# Fitting a minibinder to a Hoylesella DUF1735 protein

A loop tryptophan stands out in the binding site of this DUF1735 domain-containing protein from Hoylesella, alongside strands rich in other aromatic residues.

Target sequence: MMNSIKRKTTGILMLATLLLCACVDDYTYRGASLSGEGNAFIVGNAVTTLGFRPGDPLTFTVTVQRPDSSEAGTVHLTTGSSIVTVPEAISFAKGEGRKTVTLPFQSQEATTDTVKISVAPTDASNYGITSTTYILKHYKVHHVDYVSAWFGKTWNNLEMLEAGNGNYRFTIPLTDANGKAFQPIDLYKRADGSIYVYPQDVYAARSNKGDIVALRVVGNWKGDASRLYSDADIAKVSALAGGYNSHDDAFYLNFAWYGPNYGWWGWNDEKFYFLD

Starting minibinder sequence: SAEELERLFKELGSAEEAFRALSEFVEEYVKKYPEDRDSVERIVNNGFGRMYHVYITEGDDDEAFRVAAEYLAENLTPRQLRELLEFVREYAKR

That tryptophan is the target's W150. The 94-residue binder meets the site mainly through helices 2 and 3. Each variant mutates the best design so far, beginning with the starting sequence. All structures, and all gains, losses and ties in binding, are computed rather than measured.

## 1. G49→P

Problem: G49, in binder helix 3, just grazes target W150 and F151. Suppose G49→P is introduced. What happens to binding?

Solution: It probably weakens greatly, so glycine stays. The variant cannot be placed reliably on the target. Proline lacks a backbone NH and likely distorts the helix where it passes the target's loop.

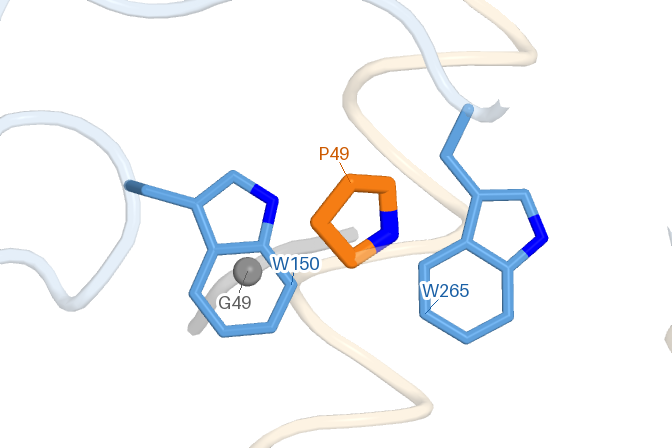
G49→P near target W150 and W265, with the old side chain gray, the new one orange and target residues blue. In every panel, a dashed line is a polar contact in that particular model; the text goes by what most predictions agree on, which may be fewer bonds.

## 2. N46→Y

Problem: N46, in helix 3, hydrogen-bonds to target N268. How would you describe the impact of N46→Y on binding?

Solution: Negligible, most likely, and the mutation is not kept. Tyrosine rests against target A149, W150 and N268, but the hydrogen bond goes. Binder R20 also loses its salt bridge to target D211, and binder R50 its contact with target G152. Gains and losses may cancel.

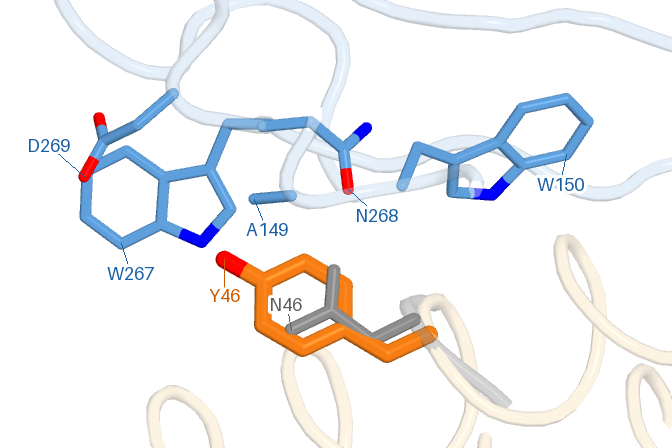
N46→Y beside target A149, W150 and N268.

## 3. T57→I

Problem: T57, in helix 3, lies against target L174. Compared with the best design so far, does the T57→I variant bind better?

Solution: No, predicted binding declines, and threonine stays. Isoleucine might seem a natural partner for leucine, but no dependable bound arrangement emerges, so contacts cannot explain the loss.

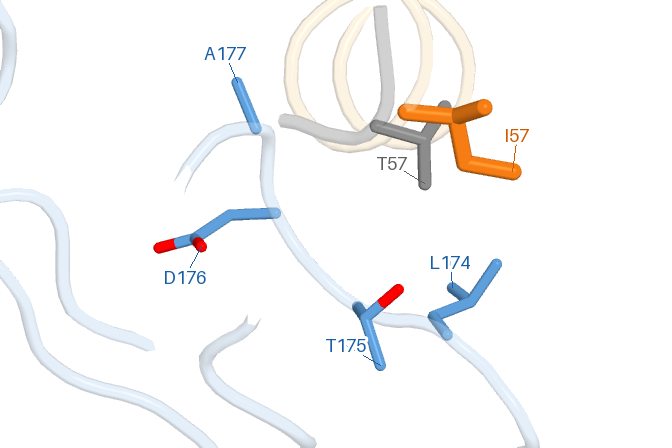
T57→I with target L174, T175, D176 and A177.

## 4. E27→A

Problem: E27, in helix 2, makes only glancing contact with target R227. What happens to binding if E27→A is introduced?

Solution: Probably little changes, and glutamate is retained. Alanine has no lasting contact with the target. Despite their opposite charges, the original pair apparently interact too loosely to contribute much.

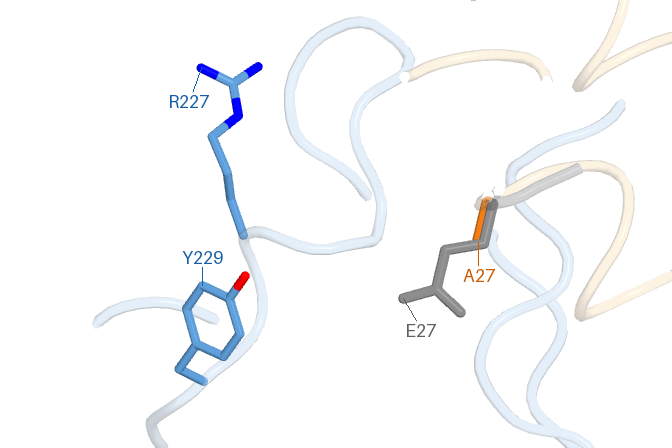
E27→A near target R227 and Y229.

## 5. R37→L

Problem: R37, in helix 3, has no consistent partner on the target. What impact does R37→L have on binding?

Solution: Strongly negative, most likely, so arginine stays. The modelled complex becomes uncertain, and the contacts offer no explanation. Arginine may support the binder's own fold or charge balance.

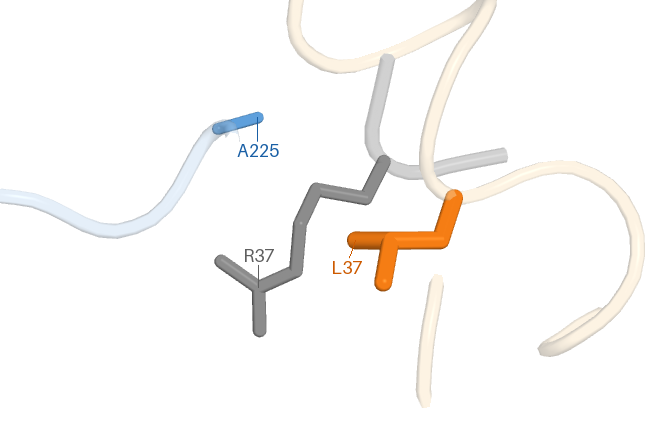
R37→L with target A225.

## 6. H53→Y

Problem: H53, in helix 3, hydrogen-bonds to the backbone of target F151 and leans on F151 and K153. Does H53→Y improve on the best design so far?

Solution: Yes, predicted binding improves, and Y53 is carried forward. Tyrosine gives up the hydrogen bond but still meets target F151 and K153, and it reaches target L174, which binder T57 stops touching. The larger ring probably covers this largely nonpolar patch better.

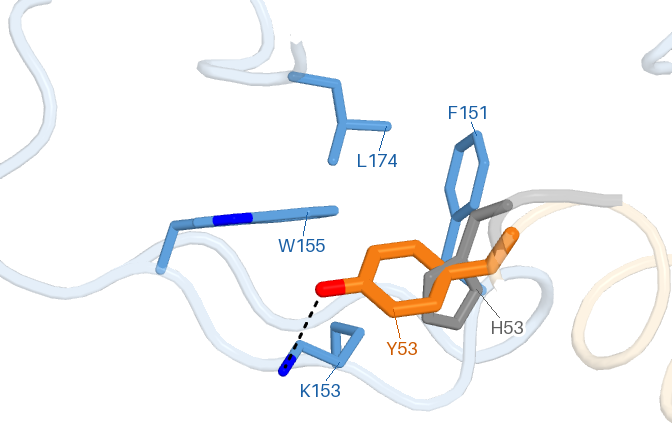
H53→Y among target F151, K153, W155 and L174.

## 7. N45→G

Problem: N45, in helix 3, now touches target G266 and hydrogen-bonds through its own backbone to target W150. Suppose N45→G is introduced. What happens to binding?

Solution: It likely improves, and G45 is kept. The backbone bond to W150 survives, while the contact with G266 goes. Glycine usually destabilizes a helix, but here removing the side chain may let the binder sit more comfortably against the target.

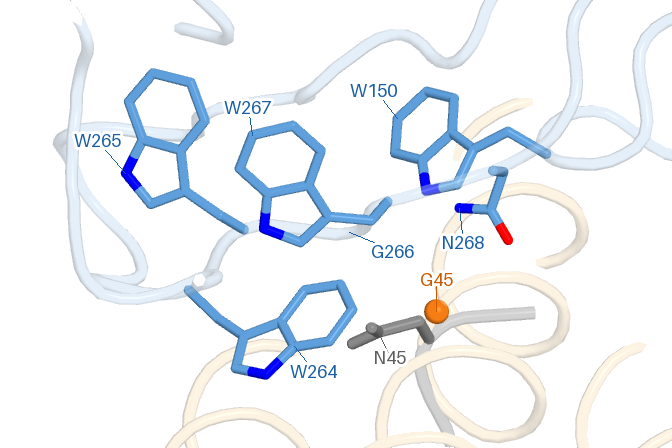
N45→G facing target W150, W265, G266 and W267.

## 8. R20→L

Problem: R20, in helix 2, currently hydrogen-bonds to the backbone of target N261 and lies along Y262. How would you describe the impact of R20→L?

Solution: Most likely negligible, so arginine remains. Leucine keeps only the Y262 contact, while binder E41 and Y52 gain contacts with target W267 and W265, respectively. These may offset the missing hydrogen bond.

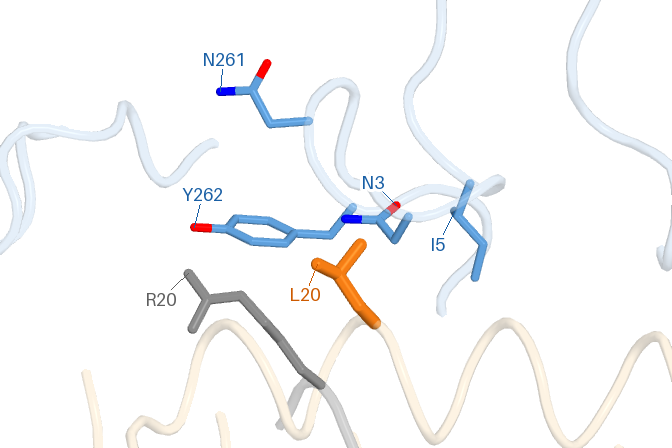
R20→L beside target N261 and Y262.

## 9. S23→R

Problem: S23, in helix 2, hydrogen-bonds to the backbone of target Y262 and touches W264. Does the S23→R variant bind better than the best design so far?

Solution: No, predicted binding is on a par, and serine stays. Arginine also bonds to the Y262 backbone, and it touches target G263 instead of W264. The longer side chain seems to do much the same job.

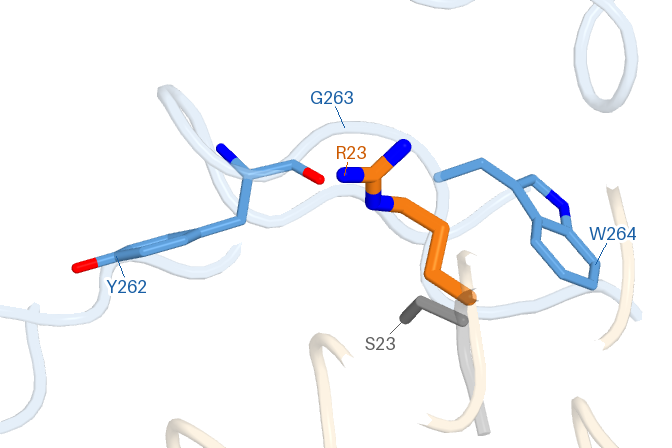
S23→R with target Y262, G263 and W264.

## 10. G45→V

Problem: G45, in helix 3, engages target W150 through a backbone hydrogen bond. What happens to binding with G45→V?

Solution: It probably weakens sharply, and glycine is retained. Valine preserves the bond and adds contacts with target W150, G266 and W267. These may reflect crowding, since valine branches right next to the backbone.

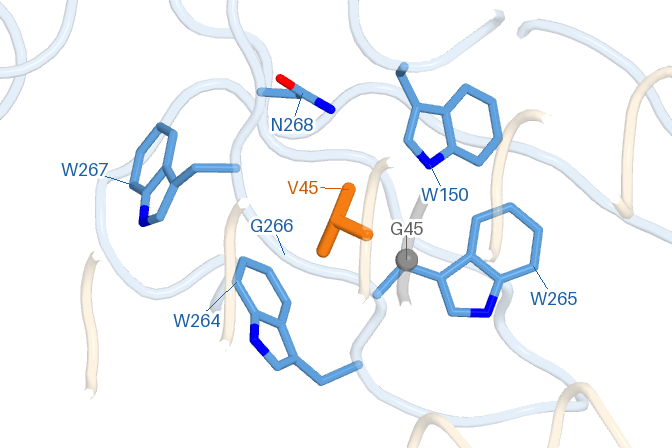
G45→V among target W150, G266 and W267.

## 11. N46→A

Problem: N46, in helix 3, now only brushes target A149, W150 and N268. What is the impact of N46→A on binding?

Solution: Positive, most likely, and A46 is carried forward. Alanine brushes the same residues, so contacts do not explain the gain. Its strong helical preference may steady the segment next to binder G45.

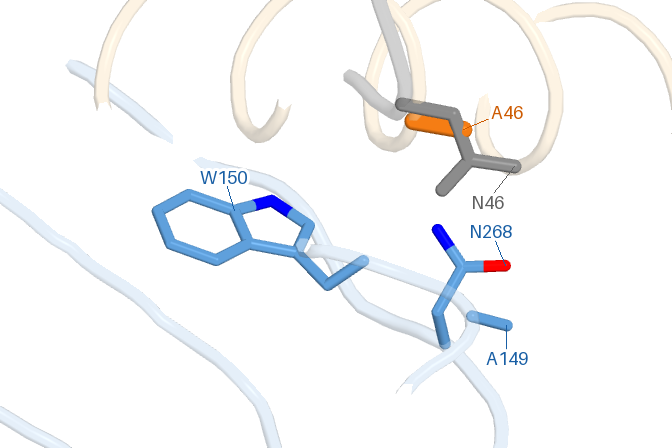
N46→A near target A149, W150 and N268.

## 12. E16→T + R50→W

Problem: E16, in helix 2, touches target Y262 and sits near the similarly charged D211. R50, in helix 3, hydrogen-bonds to the backbone of target A149. Does E16→T + R50→W improve on the best design so far?

Solution: No, predicted binding declines, and neither mutation is kept. Threonine hydrogen-bonds to target D211 and touches both it and Y262. Tryptophan rests on target F151 and G152 without the bond to A149. Losing that bond may outweigh the gains, but neither mutation is tested alone.

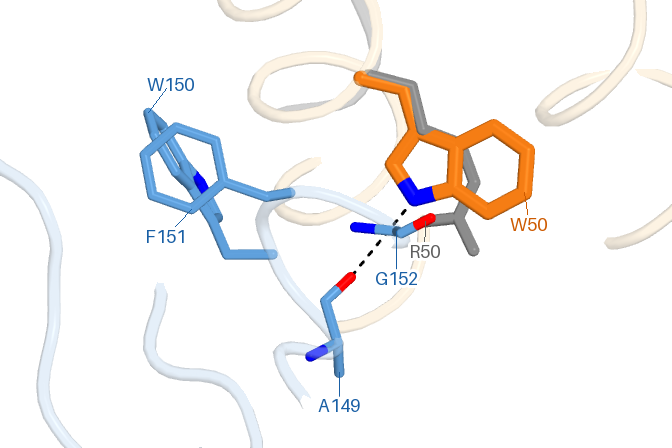
R50→W beside target A149, W150, F151 and G152.

## 13. F48→I + Y52→F

Problem: In helix 3, F48 lies against target W150, and Y52 against target W150, V213 and L215. Suppose F48→I + Y52→F is introduced. What happens to binding?

Solution: It likely improves, and both mutations are kept. Isoleucine meets target W265, phenylalanine nestles among target W150, Y203, L215 and W265, and binder F19 also gains contact with W265. The smaller, fully nonpolar pair may fit this hydrophobic surface better, though the credit cannot be divided.

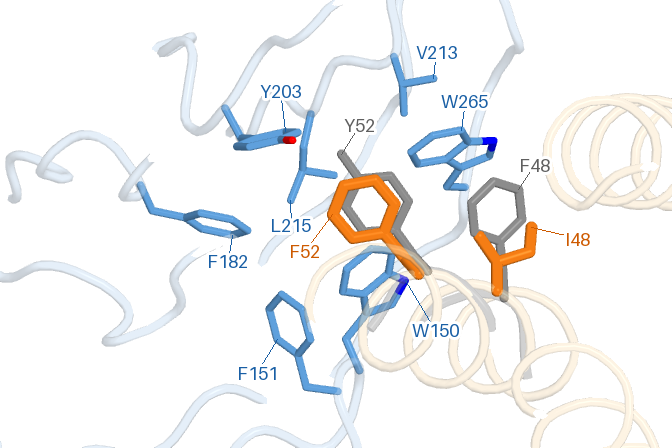
F48→I + Y52→F among target W150, Y203, V213, L215 and W265.

## 14. G45→L

Problem: The backbone of G45, in helix 3, still hydrogen-bonds to target W150. How would you describe the impact of G45→L?

Solution: Negative, most likely, so glycine stays. Leucine keeps the bond and reaches target W265 and G266. However, binder R20 loses a salt bridge to target D211, and binder E41 loses contact with target W267. Making room for the side chain probably shifts the binder.

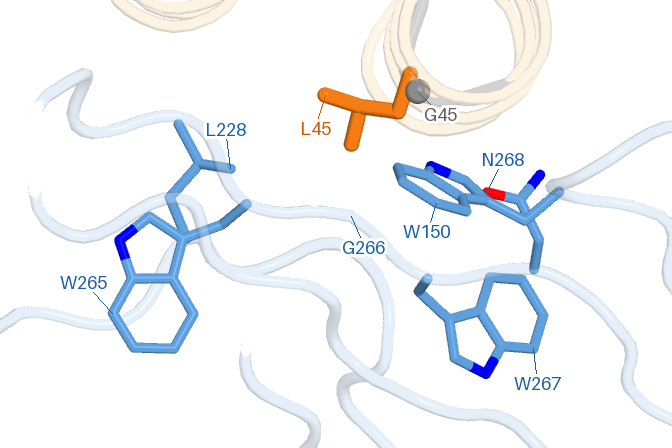
G45→L with target W150, W265, G266 and W267.

## 15. G49→T

Problem: G49, in helix 3, lightly touches target W150 and F151. Does the G49→T variant bind better than the best design so far?

Solution: No, predicted binding falls steeply, and glycine remains. Threonine touches both residues and hydrogen-bonds to W150. Meanwhile, binder G45 and R50 lose their hydrogen bonds to target W150 and A149, and binder F52 comes away from W150. Together with the proline result, this suggests there is little room for a side chain here.

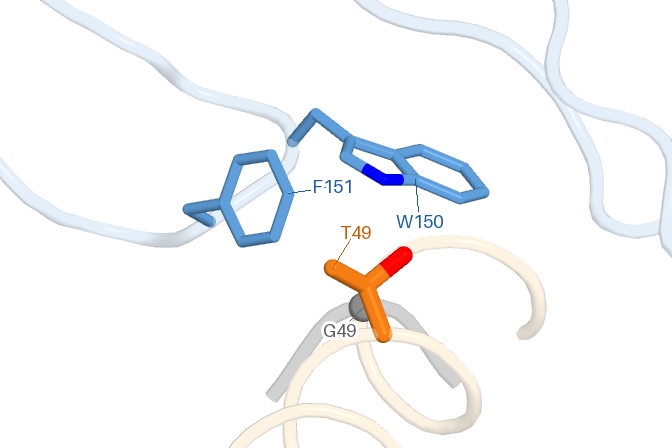
G49→T beside target W150 and F151.

## What this target wants from a binder

The best design overall carries N45→G + N46→A + F48→I + Y52→F + H53→Y. It is predicted to bind far better than the start, with a confidently modelled interface.

Final sequence: SAEELERLFKELGSAEEAFRALSEFVEEYVKKYPEDRDSVERIVGAGIGRMFYVYITEGDDDEAFRVAAEYLAENLTPRQLRELLEFVREYAKR

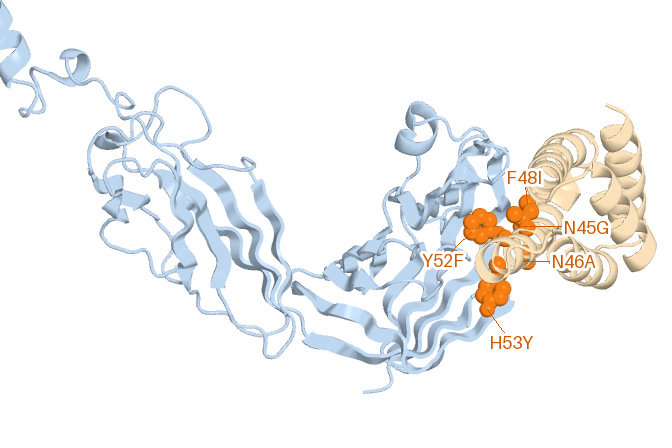
The whole final complex, with the target pale blue, the binder pale orange and side chains that differ from the start as orange spheres.

The predictions favor a helix 3 that stays small where it passes target W150: glycine at binder positions 45 and 49, and alanine at 46. Beside these, they favor hydrophobic and aromatic side chains. The binder's I48 and F52 together cover target W150, Y203, L215 and W265, while its Y53 spans target F151, K153 and L174. Binder I56 extends the interface to target F182 and Y203.

Polar contacts surround this core in the model. Binder R50 bonds to the backbone of target A149, binder E41 to target W267, and binder R42 pairs with target D269. Helix 2 adds contacts through E16, F19, R20 and S23, although leucine at 20 or arginine at 23 is expected to serve about as well.

The predictions argue against leucine at 37, isoleucine at 57, and threonine at 16 combined with tryptophan at 50. Above all, they favor leaving positions 45 and 49 free of side chains, even ones that would add contacts.